# Nanobody mutations at a helical surface of a Sulfolobaceae selenoprotein

The nanobody covers a surface formed by two helical stretches and a short loop of a selenoprotein from Sulfolobaceae. Aromatic and aliphatic side chains lie there among acidic residues and lysines.

Target sequence: MHSVKIVYCRPCGYLDRAINLARDILAYFENVEVTLEQGKNGIFDVYLNGELIFSRYQEKRFPEHEEILKQIGKKVIIS

Starting nanobody sequence: QVQLQESGGGLEQPGGSLRLSCATSGVTSSLIYTGWYRQAPGKQRELVATFFVFDAELYADFVEGRFTISRDNAKNTVYLQMNGLRPEDTAVYYCHAKRRDYETGRYENYWGQGTQVTVSS

Computed backbone of the complex, before any changes:
């Protein structure tokens, strides 16, 4: 079982972005669980098995779903 | 509900090229993976390359940039262009598709019959 955690700024209005990303992750990977965690201060971070794989702070943008799914797929499908 | 038909295998020299085709038919709108696996004698079936998440592509590390997956949606056909062939690529190549049933959330895997690729040593 693989785990994904999405930490998102609730007061910033990022909930729909987090939900839509989680929906796509769950649709494409049947052995993955997804946790949404509320945060603040503009955060939008994605963790795969505890490893940070995307941060809005670092990238200065939101993730495209394809880039996140590709990183997850590399670990889940190939490994 | 999904039928897969491979073609294009054969015998080739090291360094040569082959192009595999997989015609898909049936209920294809809910396919989430479509791609290629291979199995050599005495080995487990292993991923070669797949489409997932619409146009996202994944390649196994052993591909090392030699193979390219592509598709023609008008023909419902997925291709594997194999360049720089090596004897180690000798295997039966299988087309694979994975479907998610929207109503039940269940996943279904479909396999073609396989096409033999042989690279002389």
């Amino acid at each position: 079982m693989h785990s994904v955690k999405i930490v998102y700024c609730r007061p910033c209005g990022y909930l729909d972005r987090a939900i839509n990303l989680a929906r796509d992750i769950l649709a494409y990977f049947e052995n993955v669980e997804v946790t949404l965690e509320q945060g603040k201060n503009g955060i939008f971070d994605v963790y795969l098995n505890g490893e940070l794989i995307f941060s809005r702070y670092q990238e200065k943008r939101f993730p495209e779903h394809e880039e996140i799914l590709k990183q997850i797929g590399k670990k889940v499908i190939i490994s | 509900q999904v039928q897969l038909q491979e073609s294009g295998g054969g015998l080739e020299q090291p360094g040569g090229s082959l192009r595999l085709s997989c015609a898909t038919s049936g209920v294809t709108s809910s396919l989430i993976y479509t791609g290629w696996y291979r199995q050599a004698p005495g080995k487990q079936r292993e991923l070669v390359a797949t489409f997932f998440v619409f146009d996202a592509e994944l390649y196994a590390d052993f591909v090392e940039g030699r193979f390219t997956i592509s598709r023609d949606n008008a023909k419902n056909t997925v291709y594997l262009q194999m360049n720089g062939l090596r004897p180690e690529d000798t295997a039966v190549y299988y087309c694979h598709a994975k479907r998610r049933d929207y109503e039940t959330g269940r996943y279904e895997n479909y396999w073609g019959q396989g096409t033999q690729v042989t690279v002389s040593s």

Residues are numbered sequentially along each chain, not by an antibody scheme. All structures and effects on binding described here are computed rather than measured.

At the start, binder I32 and Y33 in CDR1 meet target Y28. CDR2 residues F52, V53, A56 and L58 spread from target Y28 and F29 to the helix bearing E66 through I77, while CDR3 residues R100 and Y107 lie near the loop. Binder D61 and K98 form salt bridges with target K74 and E30, respectively.

## Step 1: Y59W

Y59W in CDR2 leaves predicted binding about the same and is not kept. The tyrosine has no stable contact with the target, and the larger tryptophan only grazes target K74.

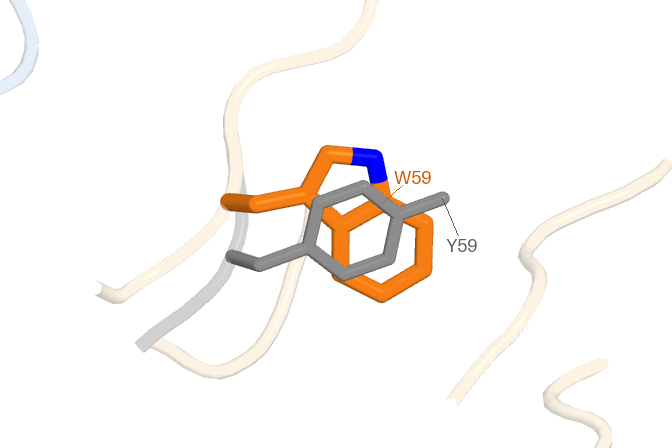
Y59W is shown with the old side chain gray and the new one orange; target residues, blue in close-ups, are too distant to be drawn here. The close-ups each come from a single predicted structure, whose polar contacts are dashed; only those that persist from model to model count as bonds in the text.

## Step 2: V53I

With V53I in CDR2, the nanobody is about as likely to bind as before, by the model. Isoleucine retains valine's contacts with target Y28 and L69 and also reaches F29, while binder R100 gains a hydrogen bond to the backbone of target A27. These additions bring no evident benefit, and valine stays.

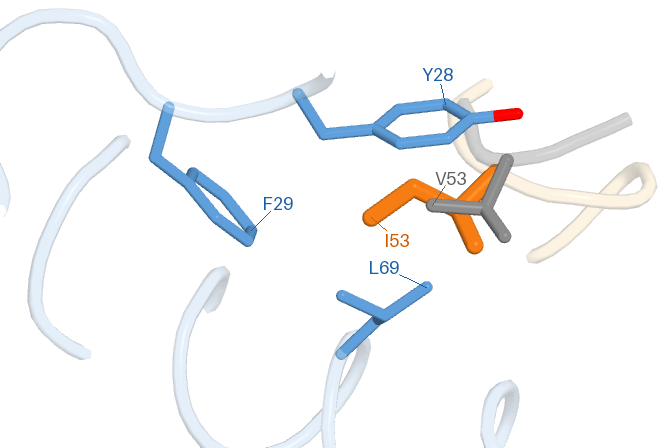
V53I is shown with target Y28, F29 and L69.

## Step 3: Y59F

The predicted effect of Y59F is neutral, so the starting design stands. Without its hydroxyl, the ring brushes target K74 and I78. As with tryptophan, the side chain seems too peripheral to matter much.

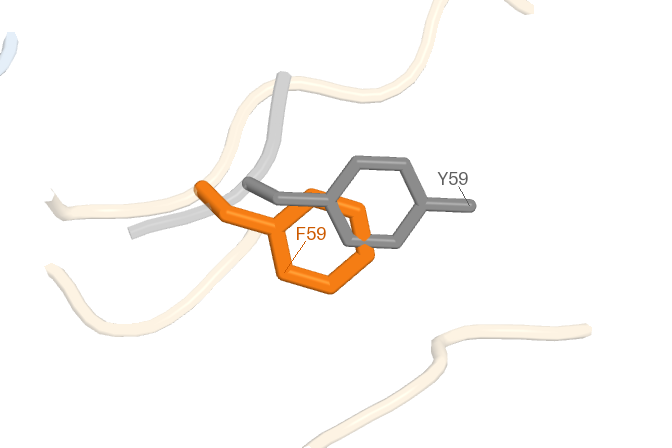
Y59F is shown with no target residue near enough to draw.

## Step 4: D55H

D55H in CDR2 makes little difference to predicted binding and is set aside. Neither aspartate nor histidine engages the target consistently, which may explain why removing the negative charge is tolerated. Elsewhere, binder Y33 adds packing against target Y28.

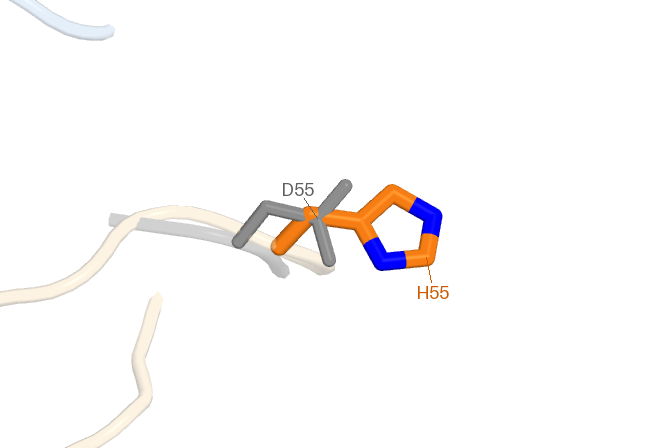
D55H is shown with no target residue within drawing range.

## Step 5: Y107W

The Y107W variant, altered in CDR3, is predicted to bind better and becomes the best design so far. Tyrosine forms a hydrogen bond to the backbone of target L26 and rests against E30. Tryptophan gives up that bond but lies along target A27, Y28, F29 and E30, while binder R100 loses its contact with A27. The broader indole ring probably covers enough of the helix end and loop to outweigh these losses.

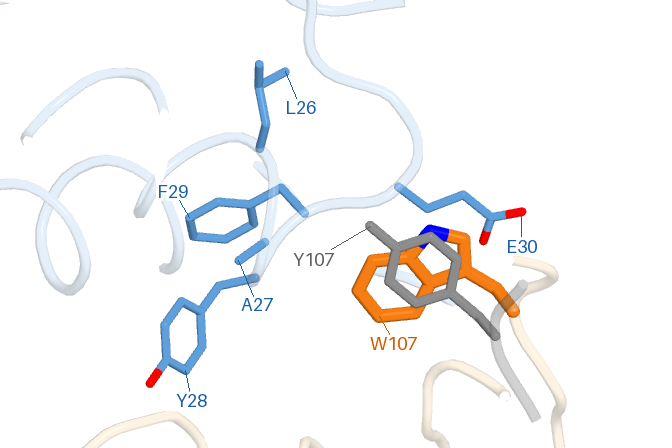
Y107W is shown with target L26, A27, Y28, F29 and E30.

## Step 6: Y33Q

Y33Q in CDR1 has a positive predicted effect and is carried forward with W107. The tyrosine's hydrogen bond to the backbone of target Y28 gives way to glutamine packing against I77. Binder framework residue L47 now meets target I78, binder F54 meets target Y28, and binder R100 bonds to the backbone of target A27. A slimmer, more flexible side chain may let the surrounding surface settle closer.

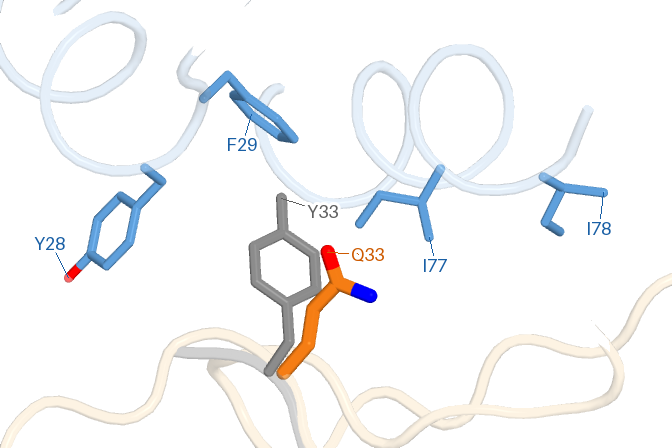
Y33Q is shown with target Y28, F29, I77 and I78.

## Step 7: T28I and F52L

Together, T28I in CDR1 and F52L in CDR2 make the nanobody less likely to bind, by the model, and both are dropped. Binder position 28 has no persistent target contact in either form. Leucine at 52 keeps the phenylalanine's contact with target I77 but not F29. Binder F54 also loses target Y28, and binder L58 loses target I78. The missing ring is a plausible cause, although the mutations are not tested separately.

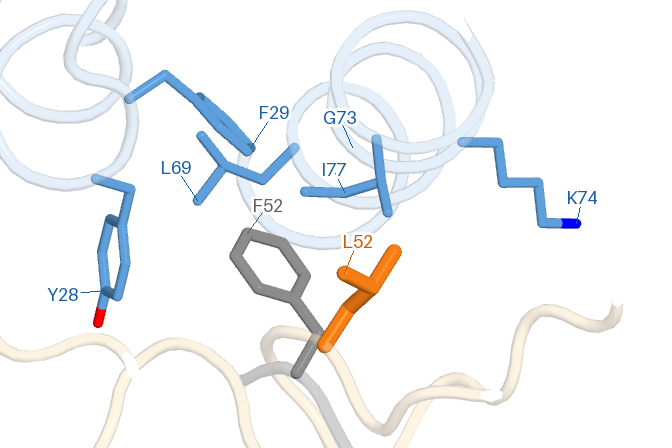
F52L is shown with target Y28, F29, L69, G73, K74 and I77.

## Step 8: F54Y

F54Y in CDR2 leaves predicted binding essentially unchanged, and the best design so far stands. The ring remains against target E66 and L69, gaining a hydrogen bond to D24 while losing contact with Y28. Binder L58 also picks up target G73. The gains and the loss may roughly cancel.

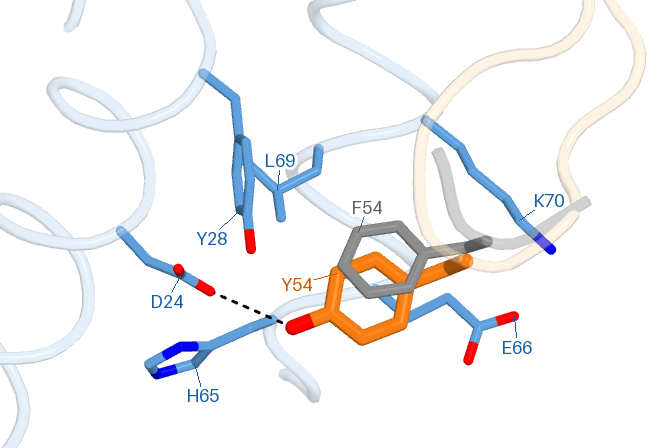
F54Y is shown with target D24, Y28, H65, E66, L69 and K70.

## Step 9: I32F and A56P

The variant combining I32F in CDR1 with A56P in CDR2 is predicted to bind far worse and is discarded. Beforehand, binder I32 touches target Y28 and binder A56 touches target K70. Afterward, the model cannot place the nanobody reliably, so there are no new contacts to interpret. Phenylalanine could crowd target Y28, or proline could distort CDR2, but neither mutation can be singled out.

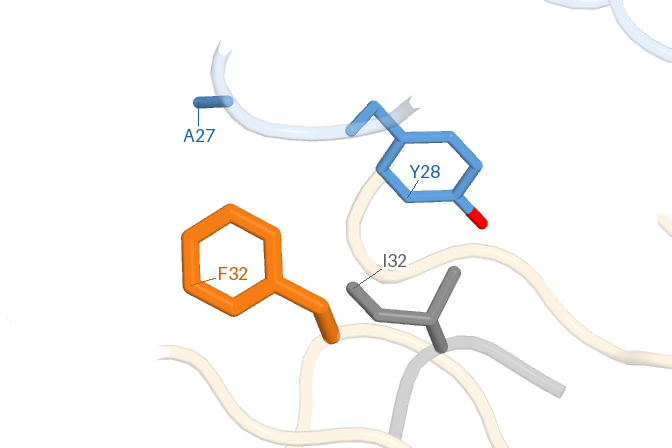
I32F is shown with target A27 and Y28.

## Step 10: L58A

L58A in CDR2 has no clear predicted effect and is not retained. Leucine touches target I77 and I78, whereas alanine reaches only I78. Its neighbours rearrange: binder F52 trades target F29 for K70, binder V53 gains target L69 and K70, and binder F54 loses target Y28. This shift may compensate for the shorter side chain.

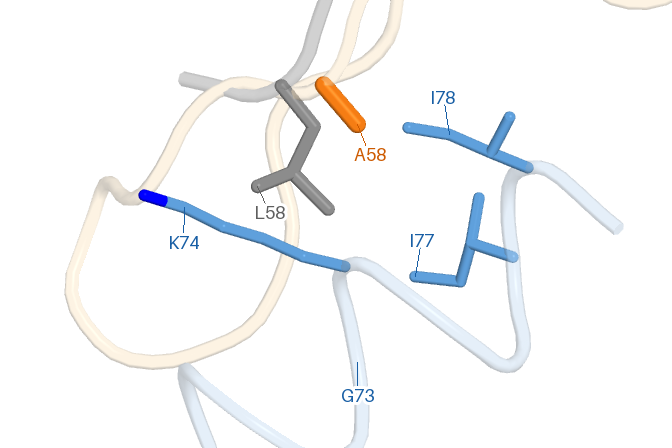
L58A is shown with target G73, K74, I77 and I78.

## Step 11: A56I

A56I makes the nanobody more likely to bind, by the model, and joins Q33 and W107 in the best design so far. Alanine meets only target K70, while isoleucine spans E66, L69 and K70. Binder F52 also gains target Y28, and binder L58 gains target G73. The branched hydrocarbon probably suits this spot because the target's glutamate and lysine offer nonpolar stems beside L69, despite their charged tips.

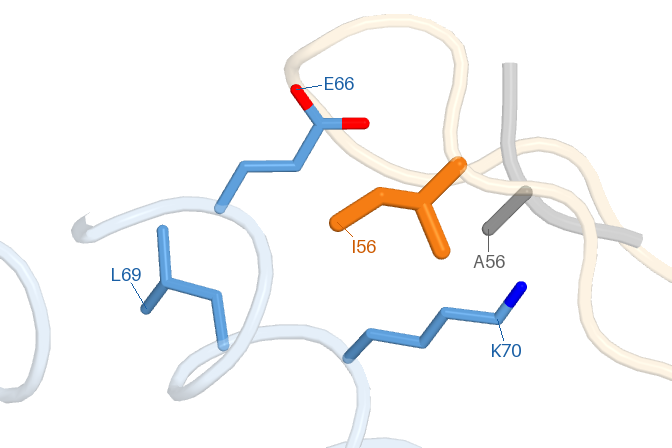
A56I is shown with target E66, L69 and K70.

## Step 12: I56N

The predicted effect of I56N is negative, so isoleucine stays. Asparagine retains target K70 but lets go of E66 and L69. Binder F52 exchanges target Y28 and F29 for K70 and G73, binder V53 gains target L69, and binder L58 loses target G73. Since both small alanine and polar asparagine fall short of isoleucine, nonpolar bulk appears to be what helps here.

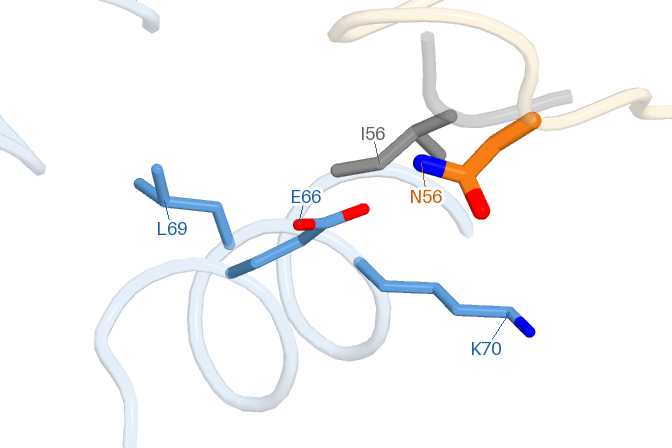
I56N is shown with target E66, L69 and K70.

## Step 13: V53P

With V53P, the nanobody is predicted to bind worse, and valine is kept. Both residues sit against target Y28, so the contacts do not explain the decline. Isoleucine is tolerated here in step 2, suggesting a problem particular to proline, which restricts the backbone and lacks an amide hydrogen.

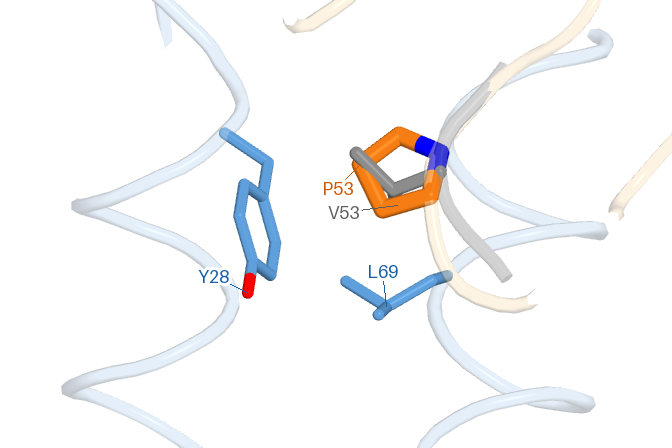
V53P is shown with target Y28 and L69.

## Step 14: F52Y and L58E

F52Y with L58E has a strongly negative predicted effect, and neither is kept. In the best design so far, binder F52 contacts target Y28, F29, L69 and I77, and binder L58 contacts target G73, I77 and I78. The variant has no dependable modelled position on the target. Burying a hydroxyl or a carboxylate on this largely nonpolar patch could be costly, but their separate effects are unknown.

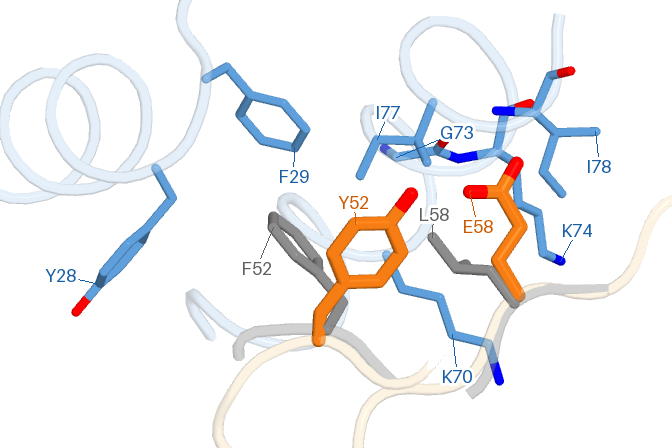
L58E and F52Y are shown with the variant laid onto the earlier design's pose, beside target Y28, F29, K70, G73, K74, I77 and I78.

## Step 15: Y102F

The Y102F variant, altered in CDR3, is predicted to bind about equally well and is not adopted. Tyrosine only skims target Y28, and phenylalanine makes no lasting contact, so the hydroxyl seems to contribute little.

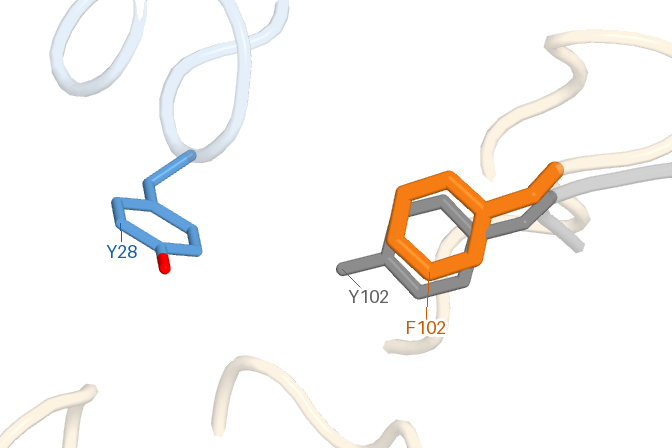
Y102F is shown with target Y28.

## Step 16: F54Y and L58F

With F54Y and L58F together, the nanobody is predicted to bind better, and both mutations enter the best design so far. Binder Y54 keeps target E66 and L69 and exchanges Y28 for packing and a hydrogen bond with D24. Binder F58 retains leucine's contacts with target G73, I77 and I78 and extends to K70 and K74. Target A27 loses its hydrogen bond with binder R100 and its contact with binder W107.

Lacking a side chain, target G73 plausibly leaves room for a flat ring between the lysine stems. F54Y alone is neutral in step 8, which hints at a role for F58. However, that design lacks I56 and L58F is never tested alone, so the gain belongs to the pair.

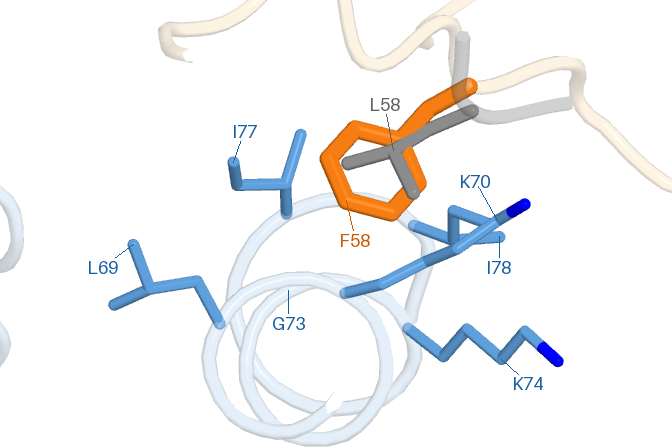
L58F is shown with target L69, K70, G73, K74, I77 and I78.

## Step 17: F52I

F52I makes the nanobody far less likely to bind, by the model, and is rejected. Phenylalanine bridges target Y28, F29 and I77, whereas isoleucine holds only F29. Binder Q33 also loses target I77, although binder R100 regains its bond to the backbone of target A27. The shorter, branched side chain apparently cannot link the two sides of the site.

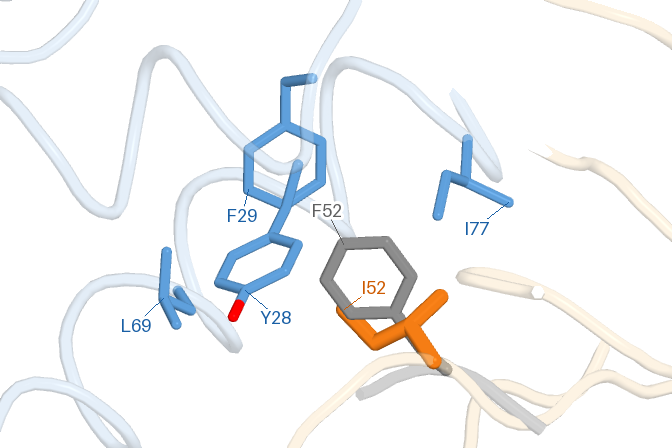
F52I is shown with target Y28, F29, L69 and I77.

## The final design

The best design overall comes from step 16 and carries Y33Q, F54Y, A56I, L58F and Y107W. It is predicted to bind far better than the starting nanobody, and its interface is modelled with confidence.

Final sequence: QVQLQESGGGLEQPGGSLRLSCATSGVTSSLIQTGWYRQAPGKQRELVATFFVYDIEFYADFVEGRFTISRDNAKNTVYLQMNGLRPEDTAVYYCHAKRRDYETGRWENYWGQGTQVTVSS

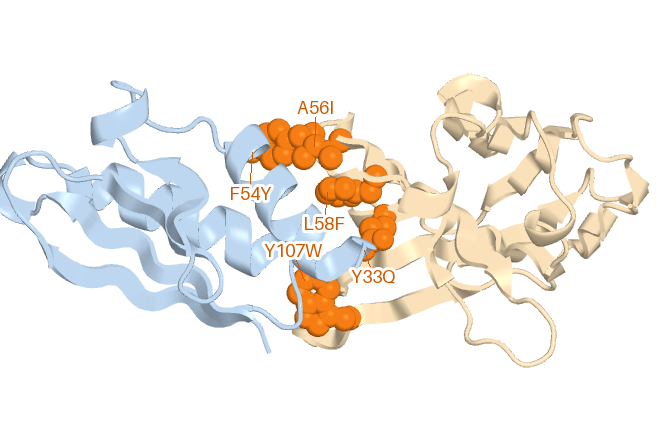
The whole final complex is shown with the target pale blue, the binder pale orange and the side chains that differ from the start as orange spheres.

## What this target wants from a binder

The predictions favor an aromatic and aliphatic CDR2 surface. At its centre, binder F52 links target Y28 and F29 to I77. Position 56 does best with nonpolar bulk, supplied by isoleucine against target E66, L69 and K70. Binder Y54 and F58 are favored as a pair, offering a hydroxyl to target D24 and a ring over target G73.

Around this core, the model prefers a broad tryptophan at binder position 107 along the target loop, and glutamine over tyrosine at 33. Binder I32 and V53 flank target Y28, and binder L47 meets target I77 and I78. Binder K98 pairs with target E30, and binder R100 bonds to the backbone of target L26, though neither is tested by mutation.

The predictions argue against replacing binder F52, since every variant that does so fares worse, and against asparagine at 56 or proline at 53. The combinations I32F with A56P and F52Y with L58E are strongly disfavored. The mutations tried at peripheral binder positions 55, 59 and 102 offer no predicted gain.